Antibody variants against archaeal ribosomal protein uL23

The target is uL23, a protein of the large ribosomal subunit in Archaea. The site spans a face of beta strands and the neighbouring helices and loops, mixing hydrophobic, polar and charged side chains.

Target sequence: MIKKPITTEKAIRLIETENIIVFEVSLKDSKETIKKEVEKTFNVKVNGINTLTRENKKIAFVKLDRKHPAIDIATKLGMI

Starting antibody Fv: VH: QVQLQESGPGLVKPSETLSLTCTVSGFRSTFYLLHWVRQAPGKGLEWLGVIDGFKWTSYNTPFTSRLTISVDTSKNQFSLKLSSVTAADTAVYYCARESDDDGSHWGQGTLVTVSS VL: EIVLTQSPDFQSVTPKEKVTITCRASQSVGNFLHWYQQKPDQSPKLLIKHATTLMSGIPSRFSGSGSGTDFTLTINSLEAEDAATYYCQQSKSSPYTFGQGTKLEIK

Co-folded model of the target and the binder:
């Protein structure tokens, strides 16, 4: 389950430069679960996911297919 | 090919600041946690702290007043500064990267001796 | 701070025998418990992540079990190259901590 977008300056730069949105997600979520949830929620194709976990928080770096500009998702989420 | 390499002076005088750099290649540091760990000669592993690509940090309690970990992701470099060192800070210092799906990648370590 | 206590501190073992190393946490770490191997003059190598997940490239004779406060690293049919010091490490809460280590020697 996606908990919230990460809105730091570096996270926003990833949207613009790499088509990557950064989310905090549930610790239990697999990459496949995250992929399905993002694709369903935003009607997009996900090309790749990296995750890391620190102090009970899981962070997901979600790269969208370039046909789906991450900036459009970020705008819908009020990140910019 | 993933590589991490620690660098810095091997000898530091007491009361001065120990300064180390971890230079990384073969991966994008943005997606990983970067740890500093040390090992005094003949002793066990001691975790010092961690940083992520967004400058979130966490430090081991005895070091919170003396230790700074920083990152320059444009240079793929991580830094450790430990102020006011004593002989107890003599150790091999390692940097290491971590992610959820990844195996362990550690530098070779660098010995830092604190001596007059 | 979460203290990790390993047992035993040292063990001399005959090749092909089963070896069990335990790690006990002073408070629950869930499954945020990891196992490392360190050979003399080498960097530590991660064997097991999240209590039970064997890392890629690690021989299947290594396994981990447990959750909460009690964890076990098992080596089925010890090989000579497994002579090393083994550490558990928790990442549940800061500060992250290591156990004191368990040294295995081949008899």
């Amino acid at each position: 389950m996606i908990k919230k977008p990460i809105t730091t300056e570096k996270a926003i730069r990833l949207i613009e430069t790499e088509n990557i949105i950064v989310f905090e997600v549930s610790l239990k979520d697999s990459k496949e679960t995250i992929k399905k949830e993002v694709e369903k929620t935003f009607n997009v194709k996900v090309n790749g996911i990296n995750t890391l976990t620190r102090e009970n928080k899981k962070i997901a770096f979600v790269k969208l297919d370039r046909k789906h500009p991450a900036i459009d998702i970020a705008t819908k989420l009020g990140m910019i | 090919q993933v590589q991490l390499q620690e660098s810095g002076p091997g000898l530091v005088k007491p009361s001065e600041t120990l300064s180390l750099t971890c230079t990384v290649s073969g991966f994008r540091s943005t997606f990983y946690l970067l740890h500093w760990v040390r090992q005094a000669p003949g002793k066990g592993l001691e975790w010092l702290g961690v940083i992520d690509g967004f400058k979130w940090t966490s430090y081991n309690t005895p070091f919170t007043s003396r230790l700074t970990i920083s990152v320059d992701t444009s240079k793929n470099q991580f830094s450790l500064k430990l102020s006011s060192v004593t002989a107890a800070d003599t150790a091999v210092y390692y940097c290491a990267r971590e992610s959820d799906d990844d195996g362990s990648h550690w530098g070779q370590g660098t010995l830092v001796t604190v001596s007059s | 701070e979460i203290v990790l206590t390993q047992s035993p501190d040292f063990q001399s073992v005959t090749p092909k025998e089963k070896v069990t190393i335990t790690c006990r946490a002073s408070q629950s770490v869930g499954n945020f418990l990891h196992w490392y191997q360190q050979k003399p003059d080498q960097s530590p190598k991660l064997l097991i992540k999240h209590a039970t997940t064997l890392m890629s490239g690690i021989p299947s004779r290594f396994s981990g079990s447990g959750s909460g406060t009690d964890f076990t690293l098992t080596i089925n049919s010890l090989e000579a190259e497994d002579a090393a010091t083994y550490y558990c490490q928790q990442s549940k809460s800061s500060p992250y901590t290591f156990g004191q280590g368990t040294k295995l020697e081949i008899k």

HC and LC mark the antibody's heavy and light chains, each numbered sequentially. All structures and effects on binding described here come from computer prediction, not from experiment. Each trial is compared with the parent sequence, the best design up to that point.

Trial 1. HC Y32, in CDR-H1, only grazes target L52. What does HC Y32R do?

Prediction: It underperforms badly in silico. The variant cannot be placed reliably on the target. So light a contact does not explain the loss; the tyrosine may support its own loop.

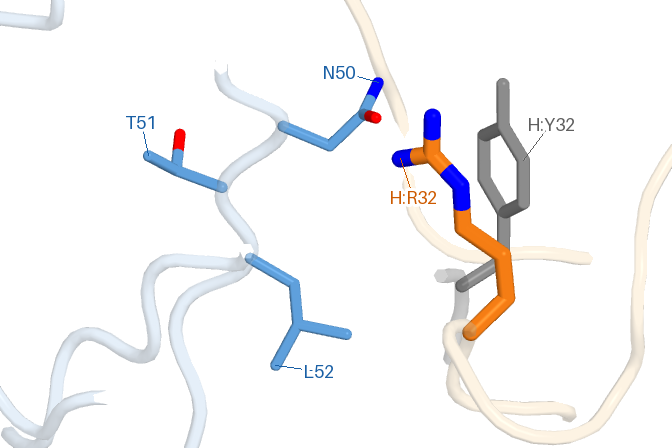
HC Y32R laid onto the parent's pose, with the old side chain gray, the new one orange and target N50, T51 and L52 blue. Each close-up shows one of several predicted models, with close polar atoms joined by dashes; only those that persist from model to model count as bonds in the text.

Trial 2. HC D100, in CDR-H3, hydrogen-bonds to target T51 and T53, lies against T51 and L52, and forms a salt bridge with K58. How does HC D100N fare?

Prediction: It matches the parent sequence in silico. Asparagine loses the salt bridge and a bond to the target T53 backbone but keeps the rest, including a backbone-to-backbone bond with T51. HC D101 adds bonds to target T51. The charge seems dispensable.

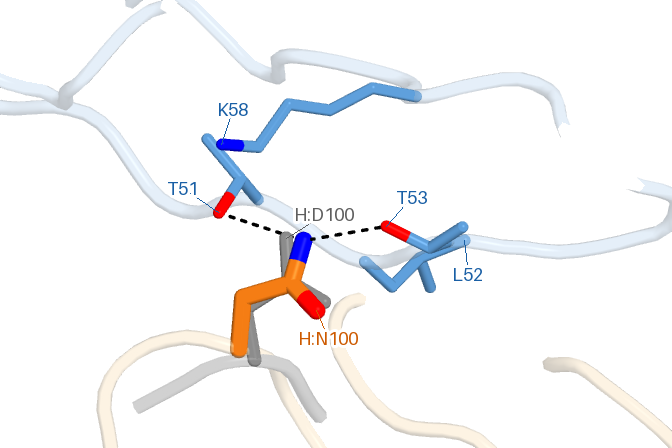
HC D100N with target T51, L52, T53 and K58.

Trial 3. LC K92, in CDR-L3, rests against target N56. What follows from LC K92Y?

Prediction: Performance in silico is about the same. Tyrosine rests on the same residue, suggesting that a ring can stand in for lysine's carbon chain.

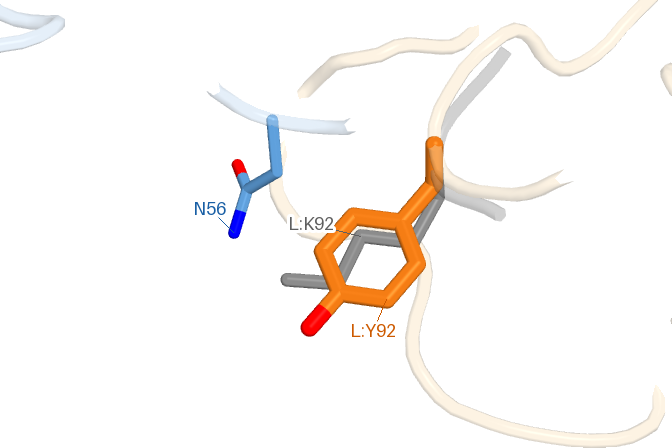
LC K92Y beside target N56.

Trial 4. HC F54, in CDR-H2, sits against target K10, A11 and F61. What is the effect of HC F54Y?

Prediction: The variant underperforms by a wide margin in silico, and no dependable model of the complex emerges. The added hydroxyl probably lacks room or a polar partner in this largely hydrophobic spot.

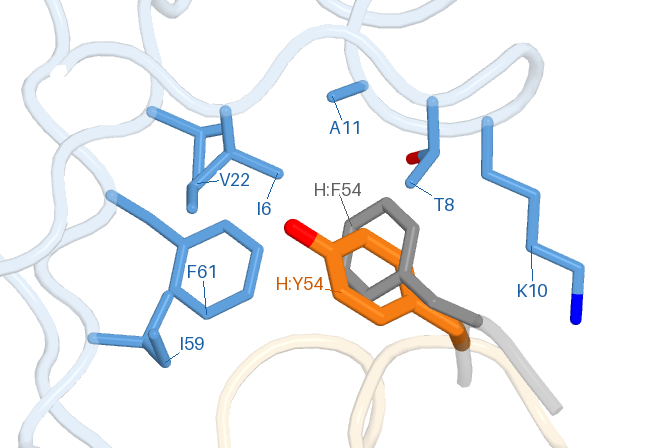
HC F54Y among target residues including K10, A11, V22 and F61.

Trial 5. HC Y32 lies at the fringe of target L52. How does HC Y32L compare?

Prediction: In silico it underperforms severely, leaving the binding geometry uncertain. Since neither arginine nor leucine substitutes, the loop may depend on tyrosine's ring or hydroxyl.

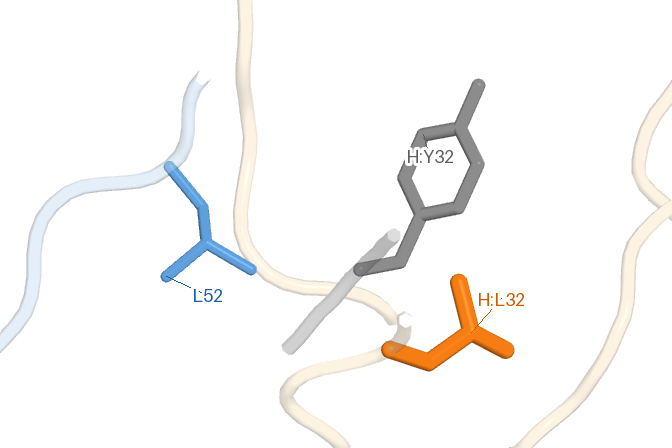
HC Y32L laid onto the parent's pose near target L52.

Trial 6. HC W56, in CDR-H2, leans on target R54 and E55. What happens with HC W56Y?

Prediction: The two designs run level in silico. Tyrosine keeps both contacts and hydrogen-bonds to target E55, while LC K92 gains a bond to target N56. Either aromatic side chain apparently covers this surface well enough.

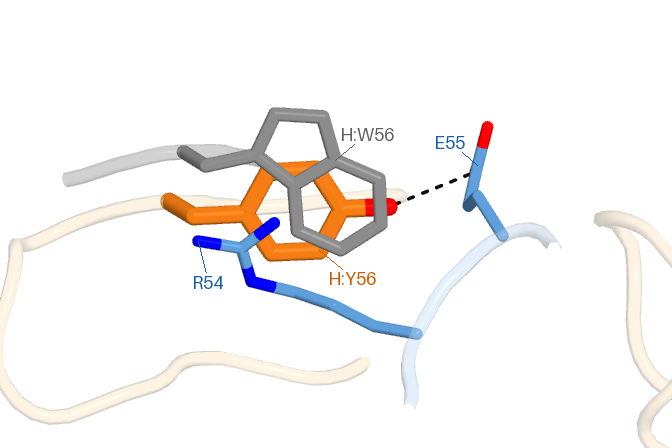
HC W56Y with target R54 and E55.

Trial 7. LC K92 contacts target N56. What does LC K92N change?

Prediction: Little changes in silico. The shorter asparagine only brushes target E55 and N56, so close contact here probably contributes little.

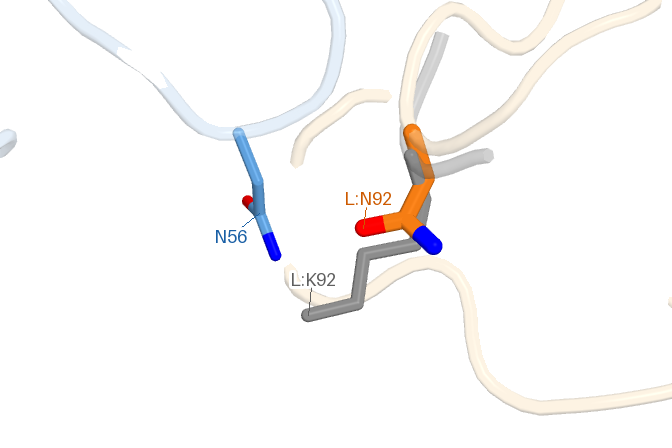
LC K92N beside target N56.

Trial 8. HC S99, in CDR-H3, makes marginal contact with target T51. How does HC S99N perform?

Prediction: It outperforms the parent sequence in silico and is carried forward. Asparagine reaches target L52. A somewhat larger polar side chain may fit better between the antibody loop and the target strand.

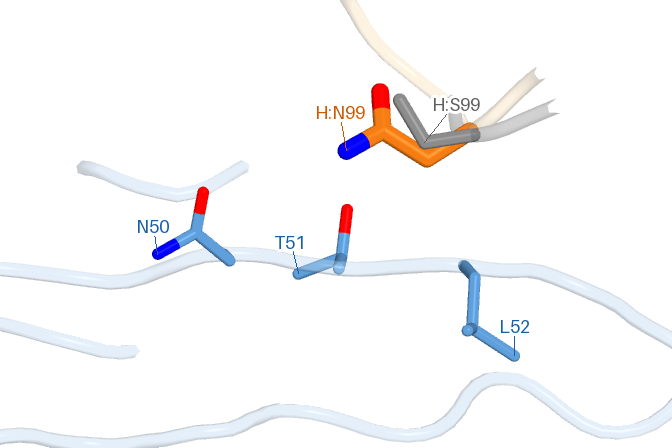
HC S99N with target N50, T51 and L52.

Trial 9. HC F31, in CDR-H1, covers target I20, N50 and F61. What comes of HC F31Y?

Prediction: This edit underperforms in silico. Tyrosine touches the same residues, and the LC S94 backbone gains a hydrogen bond to target E55, so the contacts do not explain the decline. Partly burying a hydroxyl may be the cost.

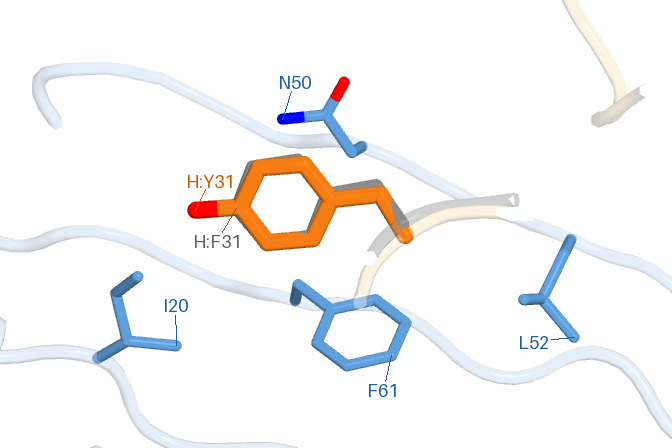
HC F31Y with target I20, N50, L52 and F61.

Trial 10. HC D100 pairs backbones with target T51 and also contacts L52 and T53, now without the K58 salt bridge. Where does HC D100H leave the design?

Prediction: It underperforms heavily in silico. Histidine hydrogen-bonds to target T53 and K58 but loses the bonds to T51 and the T53 backbone. Its ring probably disturbs the close pairing with the strand, and new contacts from HC D101 and LC K92 do not compensate.

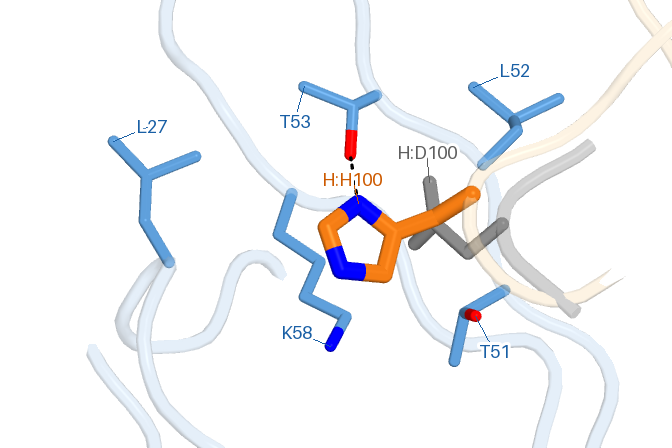
HC D100H with target L27, T51, L52, T53 and K58.

Trial 11. HC N99 lies against target L52. What does HC N99I do?

Prediction: The variant greatly underperforms in silico, with no trustworthy placement on the target. A branched, nonpolar side chain may distort CDR-H3 or remove polar interactions that shape it.

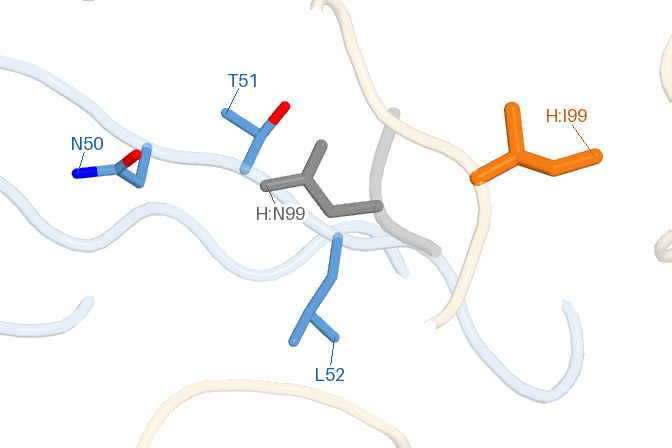
HC N99I laid onto the parent's pose near target N50, T51 and L52.

Trial 12. The HC F31 ring meets target I20 and F61. How does HC F31D fare?

Prediction: In silico it underperforms sharply, and the complex cannot be modelled with confidence. Aspartate removes the ring and brings a charge to a hydrophobic patch, both likely to be costly.

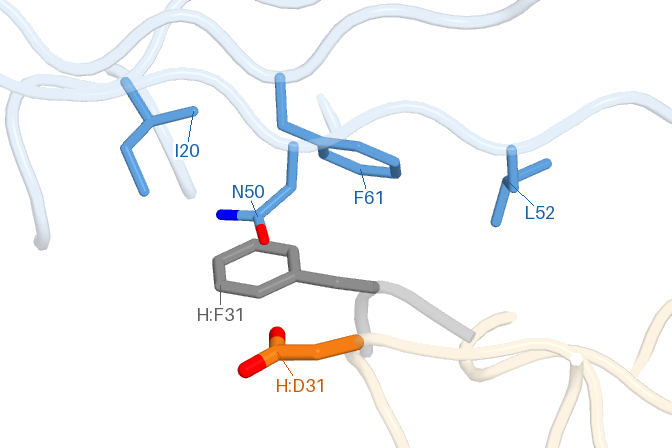
HC F31D laid onto the parent's pose near target I20, N50, L52 and F61.

Trial 13. HC T30, in CDR-H1, skims target K10, L14 and F61. What is the effect of HC T30I?

Prediction: The edit outperforms in silico and joins the parent sequence. Isoleucine settles against target K10, plausibly suiting the nonpolar stem of that lysine. HC D101 also gains hydrogen bonds to target N50 and the T51 backbone, which may contribute.

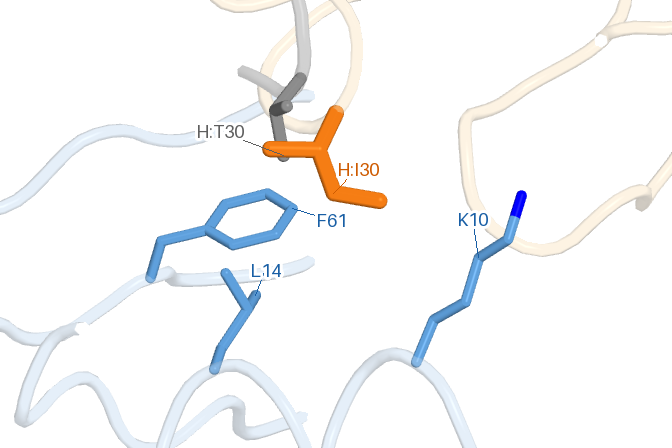
HC T30I with target K10, L14 and F61.

Trial 14. HC K55, in CDR-H2, is just within reach of target K10. What happens with HC K55E?

Prediction: This variant outperforms in silico and becomes the parent sequence. Glutamate forms a salt bridge with target K10, likely turning repulsion between two lysines into attraction.

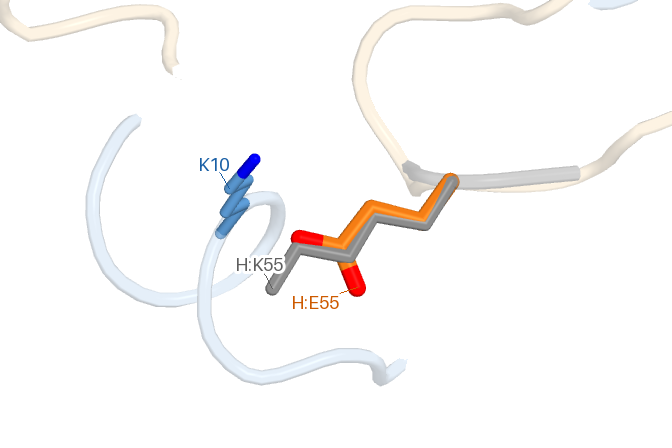
HC K55E beside target K10.

Trial 15. HC N99 rests on target L52. How does HC N99D compare?

Prediction: It holds about even in silico, and asparagine stays. Aspartate only grazes target N50, T51 and L52. Elsewhere, HC D100 regains its salt bridge with target K58 and the HC F31 backbone bonds to target N50, while HC D101 loses its bond to the target T51 backbone. Size and polarity may matter more here than touching target L52.

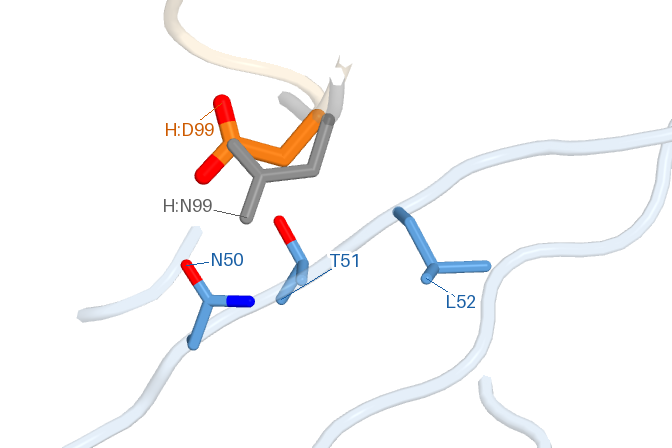
HC N99D with target N50, T51 and L52.

Trial 16. HC I30 sits against target K10. What follows from HC I30Y?

Prediction: It underperforms the parent sequence in silico. Tyrosine leaves target K10 for L14, E18, I20 and F61, and HC F54 loses contact with target V22. The bulky ring may gain its reach at the expense of a neighbour's fit.

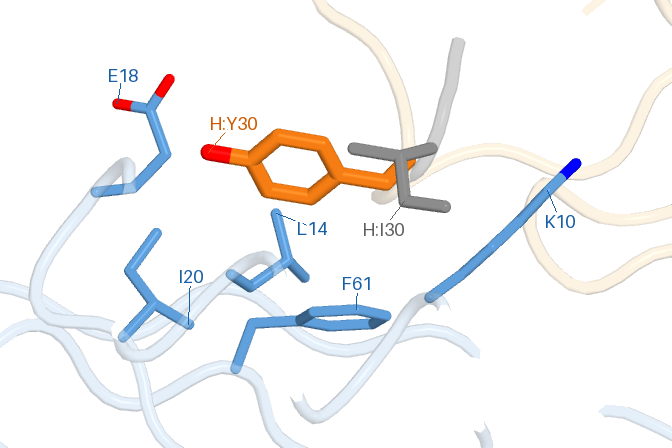
HC I30Y with target K10, L14, E18, I20 and F61.

Trial 17. HC F54 now nestles among target K10, A11, V22 and F61. What does HC F54W do?

Prediction: By a large margin, it underperforms in silico. Tryptophan trades target V22 for L14, and the salt bridge from HC E55 to target K10 disappears. Together with the tyrosine result, this suggests a space sized for phenylalanine.

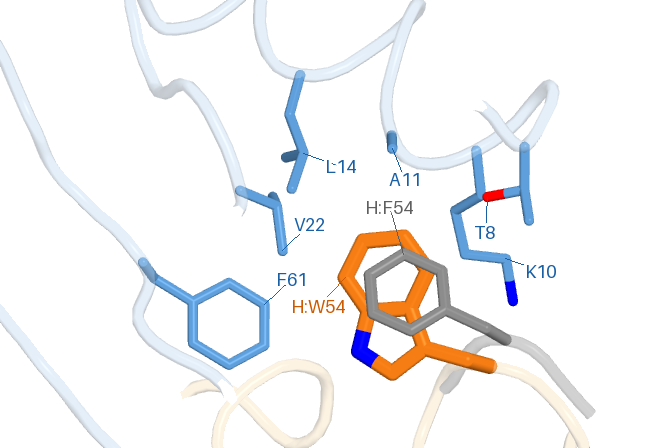
HC F54W with target T8, K10, A11, L14, V22 and F61.

The best design overall carries HC T30I/K55E/S99N with an unchanged LC. It far outperforms the starting design in silico, and its interface is predicted with confidence.

Final design: VH: QVQLQESGPGLVKPSETLSLTCTVSGFRSIFYLLHWVRQAPGKGLEWLGVIDGFEWTSYNTPFTSRLTISVDTSKNQFSLKLSSVTAADTAVYYCARENDDDGSHWGQGTLVTVSS VL: EIVLTQSPDFQSVTPKEKVTITCRASQSVGNFLHWYQQKPDQSPKLLIKHATTLMSGIPSRFSGSGSGTDFTLTINSLEAEDAATYYCQQSKSSPYTFGQGTKLEIK

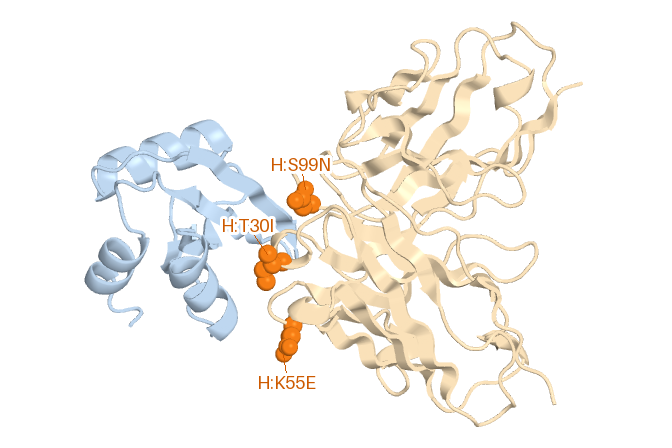
The whole final complex, with the target pale blue, the antibody pale orange and the HC T30I/K55E/S99N side chains as orange spheres.

The predictions favor an interface carried mainly by the heavy chain. They favor phenylalanine at HC 31 and HC 54 on the hydrophobic patch around target F61, with isoleucine at HC 30 and glutamate at HC 55 to meet the stem and charge of target K10. Along target T51 to T53, asparagine or aspartate suits both HC 99 and HC 100, preserving the backbone pairing. Tyrosine is preferred at HC 32 despite its slight contact.

The final model also has salt bridges from HC R28, D52 and D101 to target E18, R54 and K31 respectively, though no trial tests them. HC 56 accepts tryptophan or tyrosine, and LC 92 tolerates quite different side chains. The predictions argue against a hydroxyl or negative charge at HC 31, a larger aromatic at HC 54, tyrosine at HC 30, arginine or leucine at HC 32, isoleucine at HC 99 and histidine at HC 100.